# Mutating a nanobody against the copper chaperone CopZ

The target, CopZ: MKQQFSIEGMSCNHCAARVEETVSALDGVQKVKVNLKKANGTVKFDETKVQSEKICQAINGLGYKAEVI

The starting nanobody, numbered sequentially along its chain: QVQLQESGGGLVQAGGSLRLSCAASGSLDNILMEGWYRQAPGKQRELVAAILSNGMIVYANSVKGRFTISRDNAANTVYLQMNSLKPEDTAVYYCNVYKRITADREADYWGQGTQVTVSS

In silico complex, binder last:
């Protein structure tokens, strides 16, 4: 499954990289690409192992605001 | 400002265990992420394990099932229990705190690193 997320609050490229590495560590996440300028991210994941809500929770846990688009 | 003091590294045989500790002091409010990274010679620093501000714990795929991160809130100390160690785990391990310092600015703080060497 592939899903796009809005991600508010990223201020720098380091912030985007941290989101990518943190979300990539979630079990079931296969690919993460975060775009700082567009304030969004695309995640490919196995929906039997992880849900979009948990992906949002990880991004929110880093201090950003994530919503499914 | 955050000061991080690492301990617990050393030389261990493959299959063995080590426990790393990271004692934190200073301004410890608004922590977003705390945990461990590692860097092997000639490689980029990589995430090993972290605790997020909402309590969620994440692990690198290469260490899942072998490493456990935990926190002692009273001591402001984060631990990394490393079991079933492999030569591939050989690296300098760095403690990291990532925190919000202003409404729109975050900062990383790093320990000086502790060497873990796993012999075959």
């Amino acid at each position: 499954m592939k899903q796009q997320f809005s991600i508010e609050g990223m201020s720098c490229n380091h912030c985007a990289a941290r989101v990518e590495e943190t979300v990539s560590a979630l079990d079931g996440v296969q690919k993460v690409k975060v775009n700082l300028k567009k304030a969004n991210g695309t995640v490919k994941f196995d929906e039997t192992k992880v849900q979009s809500e948990k992906i949002c929770q990880a991004i929110n846990g880093l201090g950003y605001k994530a919503e499914v688009i | 400002q955050v000061q991080l003091q690492e301990s617990g590294g050393g030389l261990v045989q493959a299959g063995g265990s080590l426990r790393l500790s990271c004692a934190a002091s200073g301004s410890l409010d608004n922590i977003l992420m705390e945990g461990w990274y590692r860097q092997a010679p000639g490689k980029q620093r990589e995430l090993v394990a972290a605790i997020l501000s909402n309590g969620m714990i994440v692990y690198a795929n290469s260490v899942k099932g072998r490493f456990t991160i935990s926190r002692d809130n009273a001591a402001n100390t984060v631990y990394l229990q490393m079991n079933s160690l492999k030569p591939e785990d050989t690296a300098v391990y760095y403690c990291n705190v990532y925190k919000r310092i202003t409404a729109d600015r975050e900062a990383d703080y790093w320990g000086q690193g502790t060497q873990v060497t796993v012999s075959s």

All structures and binding effects described here are computed predictions, not measurements.

## L52Y

What happens when tyrosine replaces the nanobody's Leu52, a CDR2 residue resting against CopZ's Thr22, Ala58 and Gly61?

The modelled interface deteriorates sharply. Tyr52 hydrogen-bonds to Thr22 and reaches Leu62, but leaves Ala58, while the nanobody's Val58, Lys64 and Arg100 lose contacts. The bulky ring probably shifts the fit.

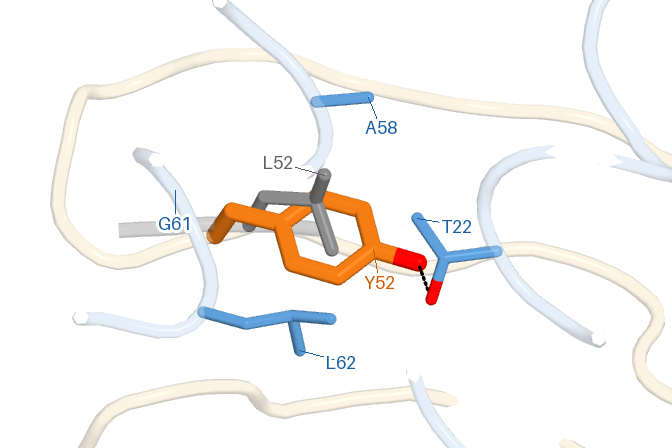
L52Y beside CopZ's Thr22, Ala58, Gly61 and Leu62, with the old side chain gray, the new one orange and target residues blue. Dashes in these pictures mark polar contacts in a single prediction; the text goes by what most predictions agree on, which may be fewer bonds.

## N30G

Does it matter if CDR1's Asn30, which has no steady target contact, becomes glycine?

The modelled interface is essentially unchanged, and the parent sequence stays. Glycine makes no lasting contact either.

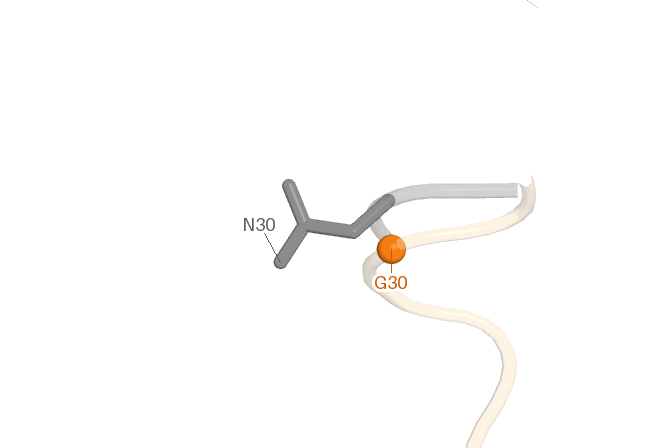
N30G, with no target residue close enough to draw.

## D108G

CDR3's Asp108 hydrogen-bonds to CopZ's His14 and forms a salt bridge with Arg18. What does glycine do here?

The modelled interface improves, and D108G joins the parent sequence. Gly108 has no steady contact, but the nanobody's Glu106 now pairs with Arg18 and hydrogen-bonds to Tyr64, while its Tyr37 and Tyr98 lose hydrogen bonds. Glu106 may be the better-placed partner for Arg18.

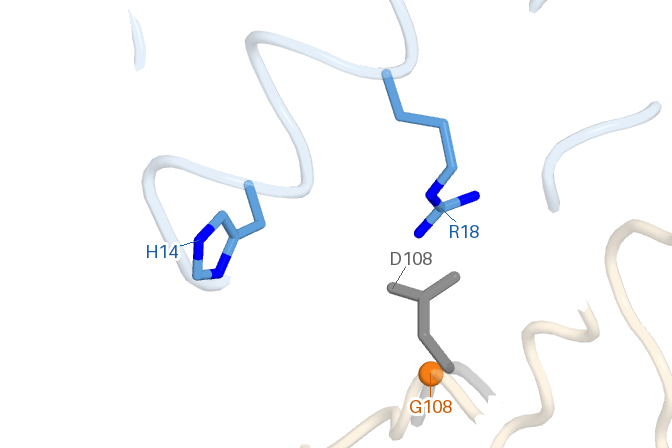
D108G with CopZ's His14 and Arg18.

## M33E

How does glutamate compare with CDR1's Met33, which lies against CopZ's Arg18 and Leu62?

The modelled interface deteriorates. Glu33 trades that packing for a salt bridge with Arg18, and the nanobody's Tyr37 loses its hydrogen bond to CopZ's Glu21. A negative charge may sit poorly so near that target glutamate.

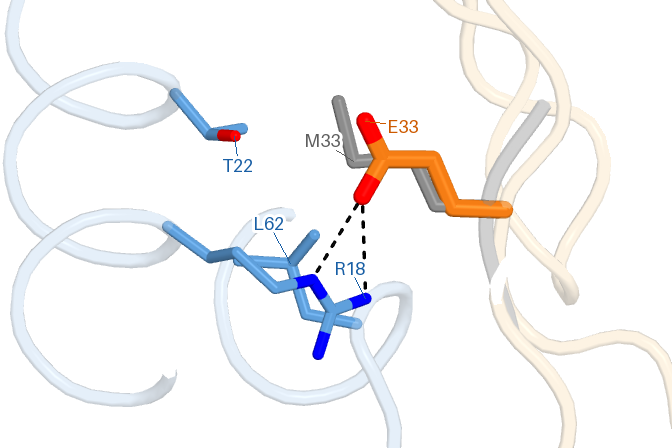
M33E with CopZ's Arg18, Thr22 and Leu62.

## L52V, Y98D and E106W

The nanobody's Leu52 touches CopZ's Thr22, Ala58 and Gly61, its Tyr98 leans on Arg18, and its Glu106 engages Arg18 and Tyr64. What if they become valine, aspartate and tryptophan, respectively?

The modelled interface deteriorates severely, leaving no reliable binding pose. Losing both nonpolar packing and a salt bridge could explain this, but no single mutation can be blamed.

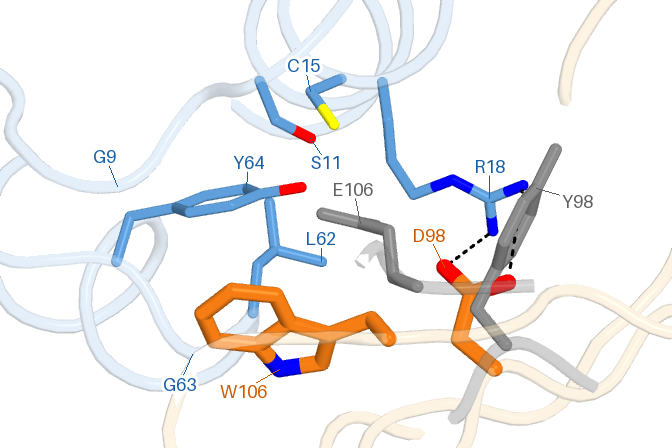
E106W and Y98D with CopZ's Ser11, Cys15, Arg18, Tyr64 and neighbors.

## L52K

Can lysine take the place of the nanobody's Leu52 against CopZ's Thr22, Ala58 and Gly61?

The modelled interface deteriorates badly, and the nanobody's placement becomes uncertain. Burying a charge against this largely nonpolar patch is probably costly.

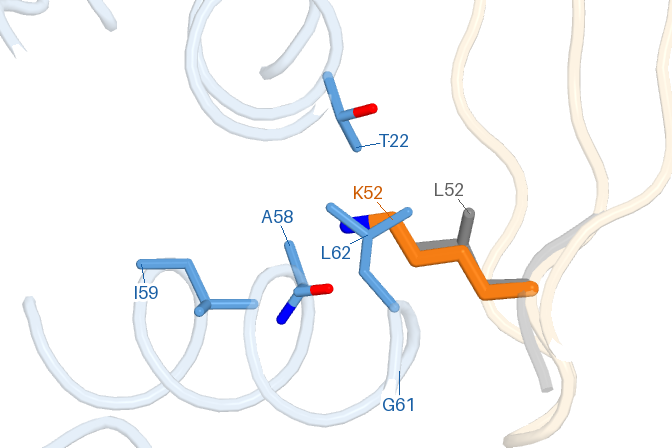
L52K laid onto the earlier design's pose, near CopZ's Thr22, Ala58, Gly61 and Leu62.

## L52S, R100S and D104L

Leu52 occupies that same patch, while in CDR3 Arg100 hydrogen-bonds to CopZ's Gly63 backbone and Asp104's backbone bonds to its Ser11. What follows from serine at 52 and 100 and leucine at 104?

Again the modelled interface deteriorates greatly, with no dependable pose. The small serines plausibly give up packing and reach, though this round cannot separate the mutations.

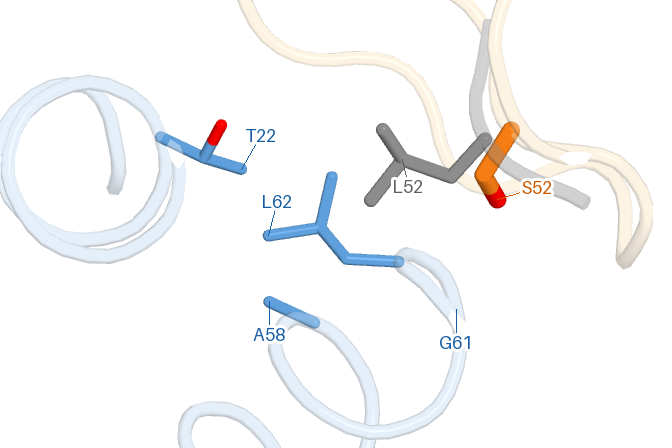
L52S laid onto the earlier design's pose, near CopZ's Thr22, Ala58, Gly61 and Leu62.

## L52M

How does methionine, also hydrophobic, compare with the nanobody's Leu52 against CopZ's Thr22, Ala58 and Gly61?

The modelled interface deteriorates markedly. Met52 keeps those partners and adds Leu62, so the contacts do not explain the result. Leucine's particular branched shape may matter.

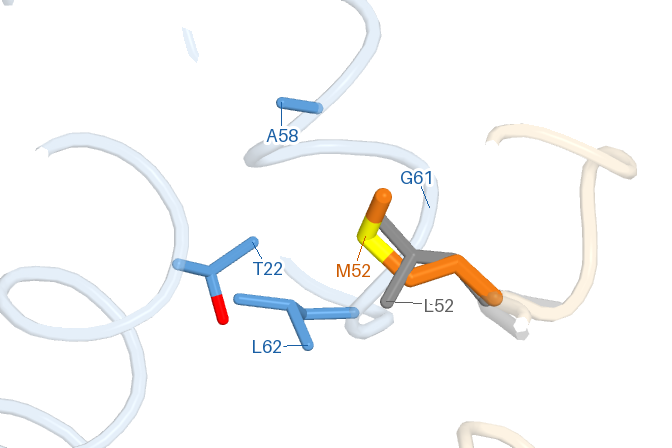
L52M with CopZ's Thr22, Ala58, Gly61 and Leu62.

## S53A

CDR2's Ser53 hydrogen-bonds to CopZ's Gly61 backbone through both its own backbone and its hydroxyl. What changes with alanine?

The modelled interface deteriorates. Only the backbone bond survives, suggesting that the hydroxyl helps anchor the loop.

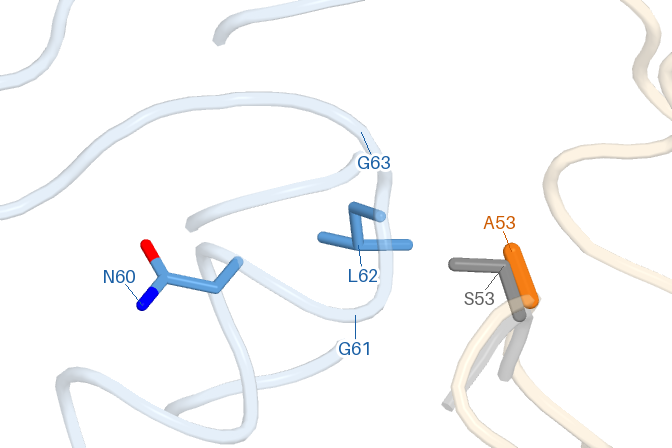
S53A with CopZ's Asn60, Gly61, Leu62 and Gly63.

## M33Q

What does glutamine do in place of the nanobody's Met33, which touches CopZ's Arg18 and Leu62?

The modelled interface improves, so M33Q enters the parent sequence. Gln33 hydrogen-bonds to Arg18, although methionine's packing goes and the nanobody's Leu32 and Leu52 ease away from Leu62 and Thr22, respectively. Unlike glutamate, the neutral amide presumably engages Arg18 without repelling CopZ's Glu21.

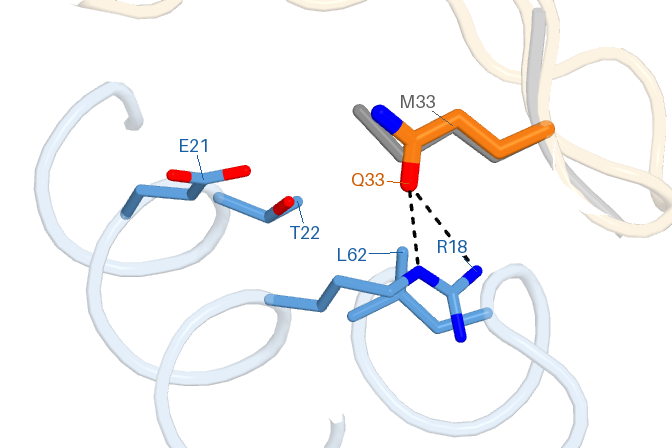
M33Q with CopZ's Arg18, Glu21, Thr22 and Leu62.

## S53F

Suppose the nanobody's Ser53, hydrogen-bonded to CopZ's Gly61, becomes phenylalanine. How does the design fare?

The modelled interface deteriorates. The backbone bond persists and the nanobody's Leu52 reaches CopZ's Leu62, but, as with alanine, the missing hydroxyl is the likely cost.

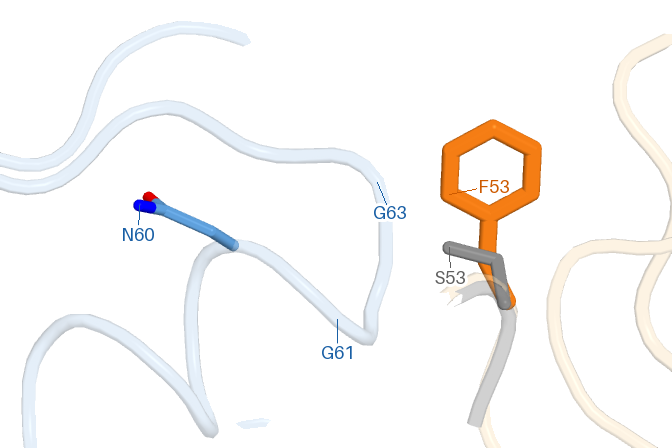
S53F with CopZ's Asn60, Gly61 and Gly63.

## L32P

CDR1's Leu32 now only grazes CopZ's Arg18, Gly61, Leu62 and Gly63. What is the effect of proline?

The modelled interface deteriorates, even though Pro32 meets Leu62 and the nanobody's Gln33 gains packing against Arg18 and Leu62. The contacts offer no explanation; proline may constrain the loop unfavorably.

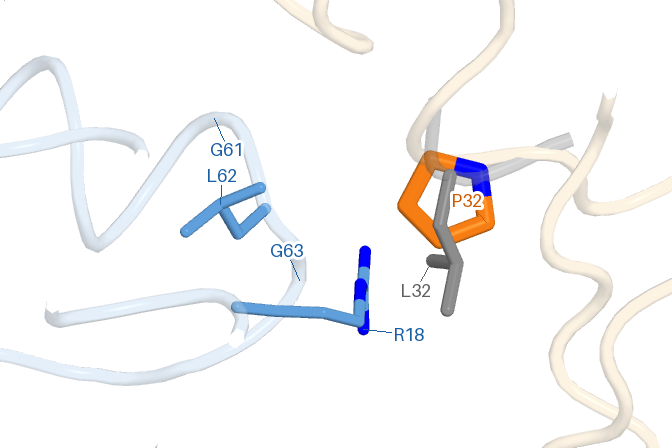
L32P with CopZ's Arg18, Gly61, Leu62 and Gly63.

## N54T, Y98W and D104S

The nanobody's Asn54 hydrogen-bonds to CopZ's Gln57 backbone and touches Gly61, its Tyr98 lies against His14 and Arg18, and its Asp104 backbone bonds to Ser11. What do threonine, tryptophan and serine bring, respectively?

The modelled interface deteriorates steeply. Trp98 and Ser104 preserve the old contacts, whereas Thr54 loses the Gln57 bond. That loss or tryptophan's bulk could be responsible, but neither is tested alone.

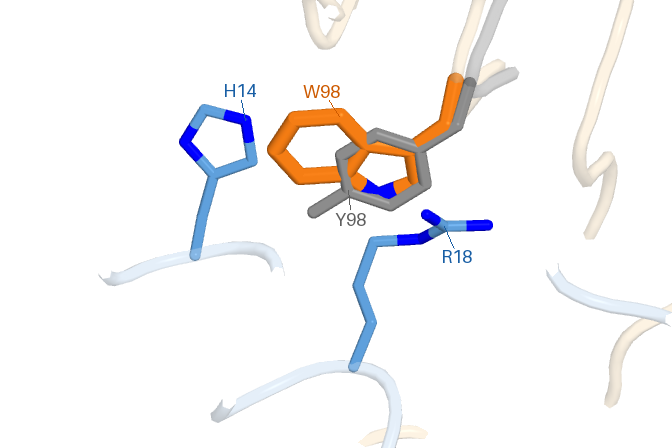
Y98W with CopZ's His14 and Arg18.

## D29S

CDR1's Asp29 has no stable contact with CopZ. Does serine make a difference?

The modelled interface holds about level, and the parent sequence is retained. Ser29 also stays clear of the target.

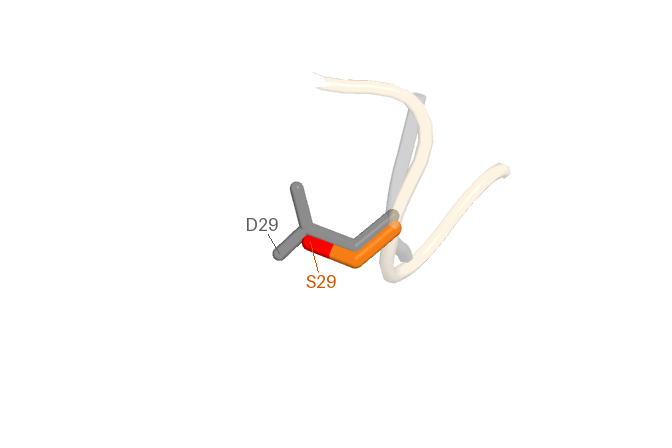
D29S, with no target residue near enough to show.

## K99I

What about isoleucine for CDR3's Lys99, which lacks a steady target contact?

Little changes in the modelled interface, so the mutation is not kept. Ile99 finds no partner either, which likely explains the indifference.

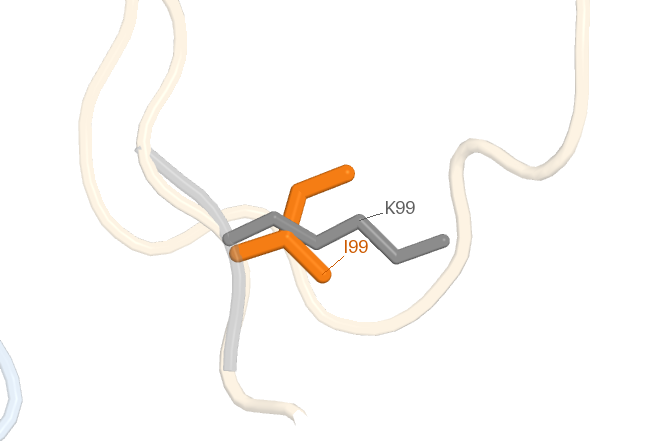
K99I, with no target residue within drawing range.

## V58I, I101L and D104G

CDR2's Val58 touches CopZ's Thr22, while in CDR3 Ile101 has no steady contact and Asp104's backbone bonds to the target's Ser11. What happens with isoleucine, leucine and glycine, respectively?

The modelled interface improves, and all three mutations pass into the parent sequence. Their contacts stay the same, while the nanobody's Leu52 gains packing against CopZ's Leu62. Isoleucine may fill space better, or glycine may relax the loop, but the credit cannot be assigned.

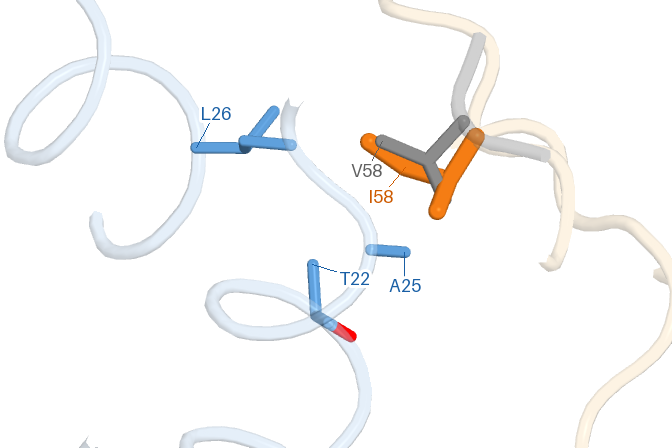
V58I with CopZ's Thr22, Ala25 and Leu26.

## S53L, N54V and R100Y

The nanobody's Ser53, Asn54 and Arg100 hydrogen-bond to CopZ's backbone at Gly61, Gln57 and Gly63, respectively. How do leucine, valine and tyrosine compare?

The modelled interface deteriorates heavily. Leu53 keeps the backbone bond and nestles against Gly61, but Val54 and Tyr100 make no steady contact, and the nanobody's Leu52, Met56 and Lys64 also lose contacts. The combined loss of side-chain hydrogen bonds probably loosens the fit.

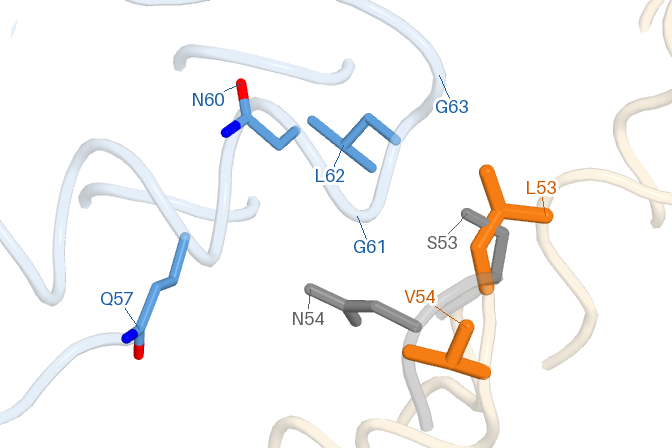
S53L and N54V with CopZ's Gln57, Asn60, Gly61, Leu62 and Gly63.

## R100H

Can histidine stand in for the nanobody's Arg100, which hydrogen-bonds to CopZ's Gly63 backbone?

The modelled interface deteriorates. His100 makes no steady contact, probably because it lacks arginine's reach.

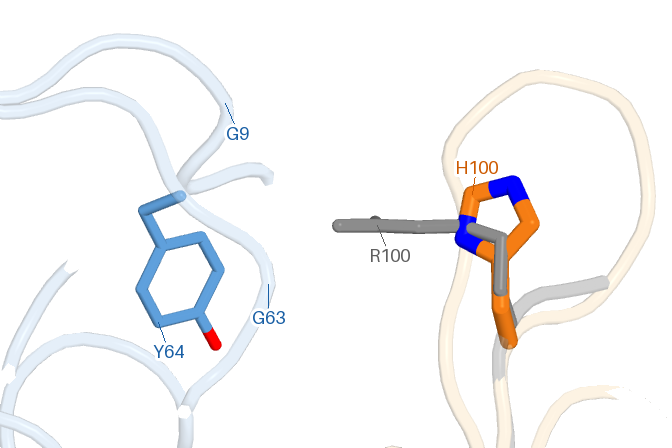
R100H with CopZ's Gly9, Gly63 and Tyr64.

## The resulting nanobody

The best design carries M33Q, V58I, I101L, D104G and D108G. Its interface is confidently modelled and predicted to be far better than the starting one.

Final sequence: QVQLQESGGGLVQAGGSLRLSCAASGSLDNILQEGWYRQAPGKQRELVAAILSNGMIIYANSVKGRFTISRDNAANTVYLQMNSLKPEDTAVYYCNVYKRLTAGREAGYWGQGTQVTVSS

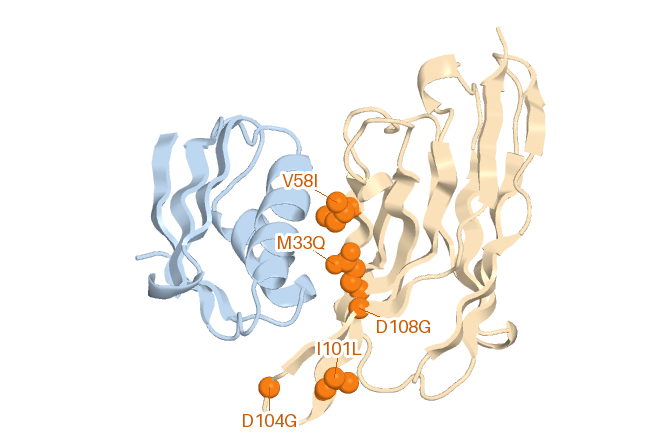
The final complex, with CopZ pale blue, the nanobody pale orange and side chains that differ from the start as orange spheres.

## What CopZ wants from a binder

Against CopZ's helical patch around Ala58, Gly61 and Leu62, the predictions favor leucine at nanobody position 52. The design also retains hydrophobic Met56 against the target's Lys54, Gln57 and Ala58, and has Ile58 against Thr22.

They favor side chains that hydrogen-bond to CopZ's exposed backbone: the nanobody's Ser53 to Gly61, Arg100 to Gly63 and, less certainly, Asn54 to Gln57.

Around CopZ's Arg18, the preferred nanobody arrangement is neutral Gln33, aromatic Tyr98 and acidic Glu106, with glycine rather than aspartate at 108. Framework residues Tyr37 and Leu47 meet the target's Glu21, while nanobody positions 29, 30 and 99 appear tolerant.

The predictions discourage replacing the nanobody's Leu52, removing its Ser53 hydroxyl, shortening Arg100, or placing glutamate at 33 or proline at 32. Extra contacts or a new salt bridge do not by themselves ensure better predicted binding.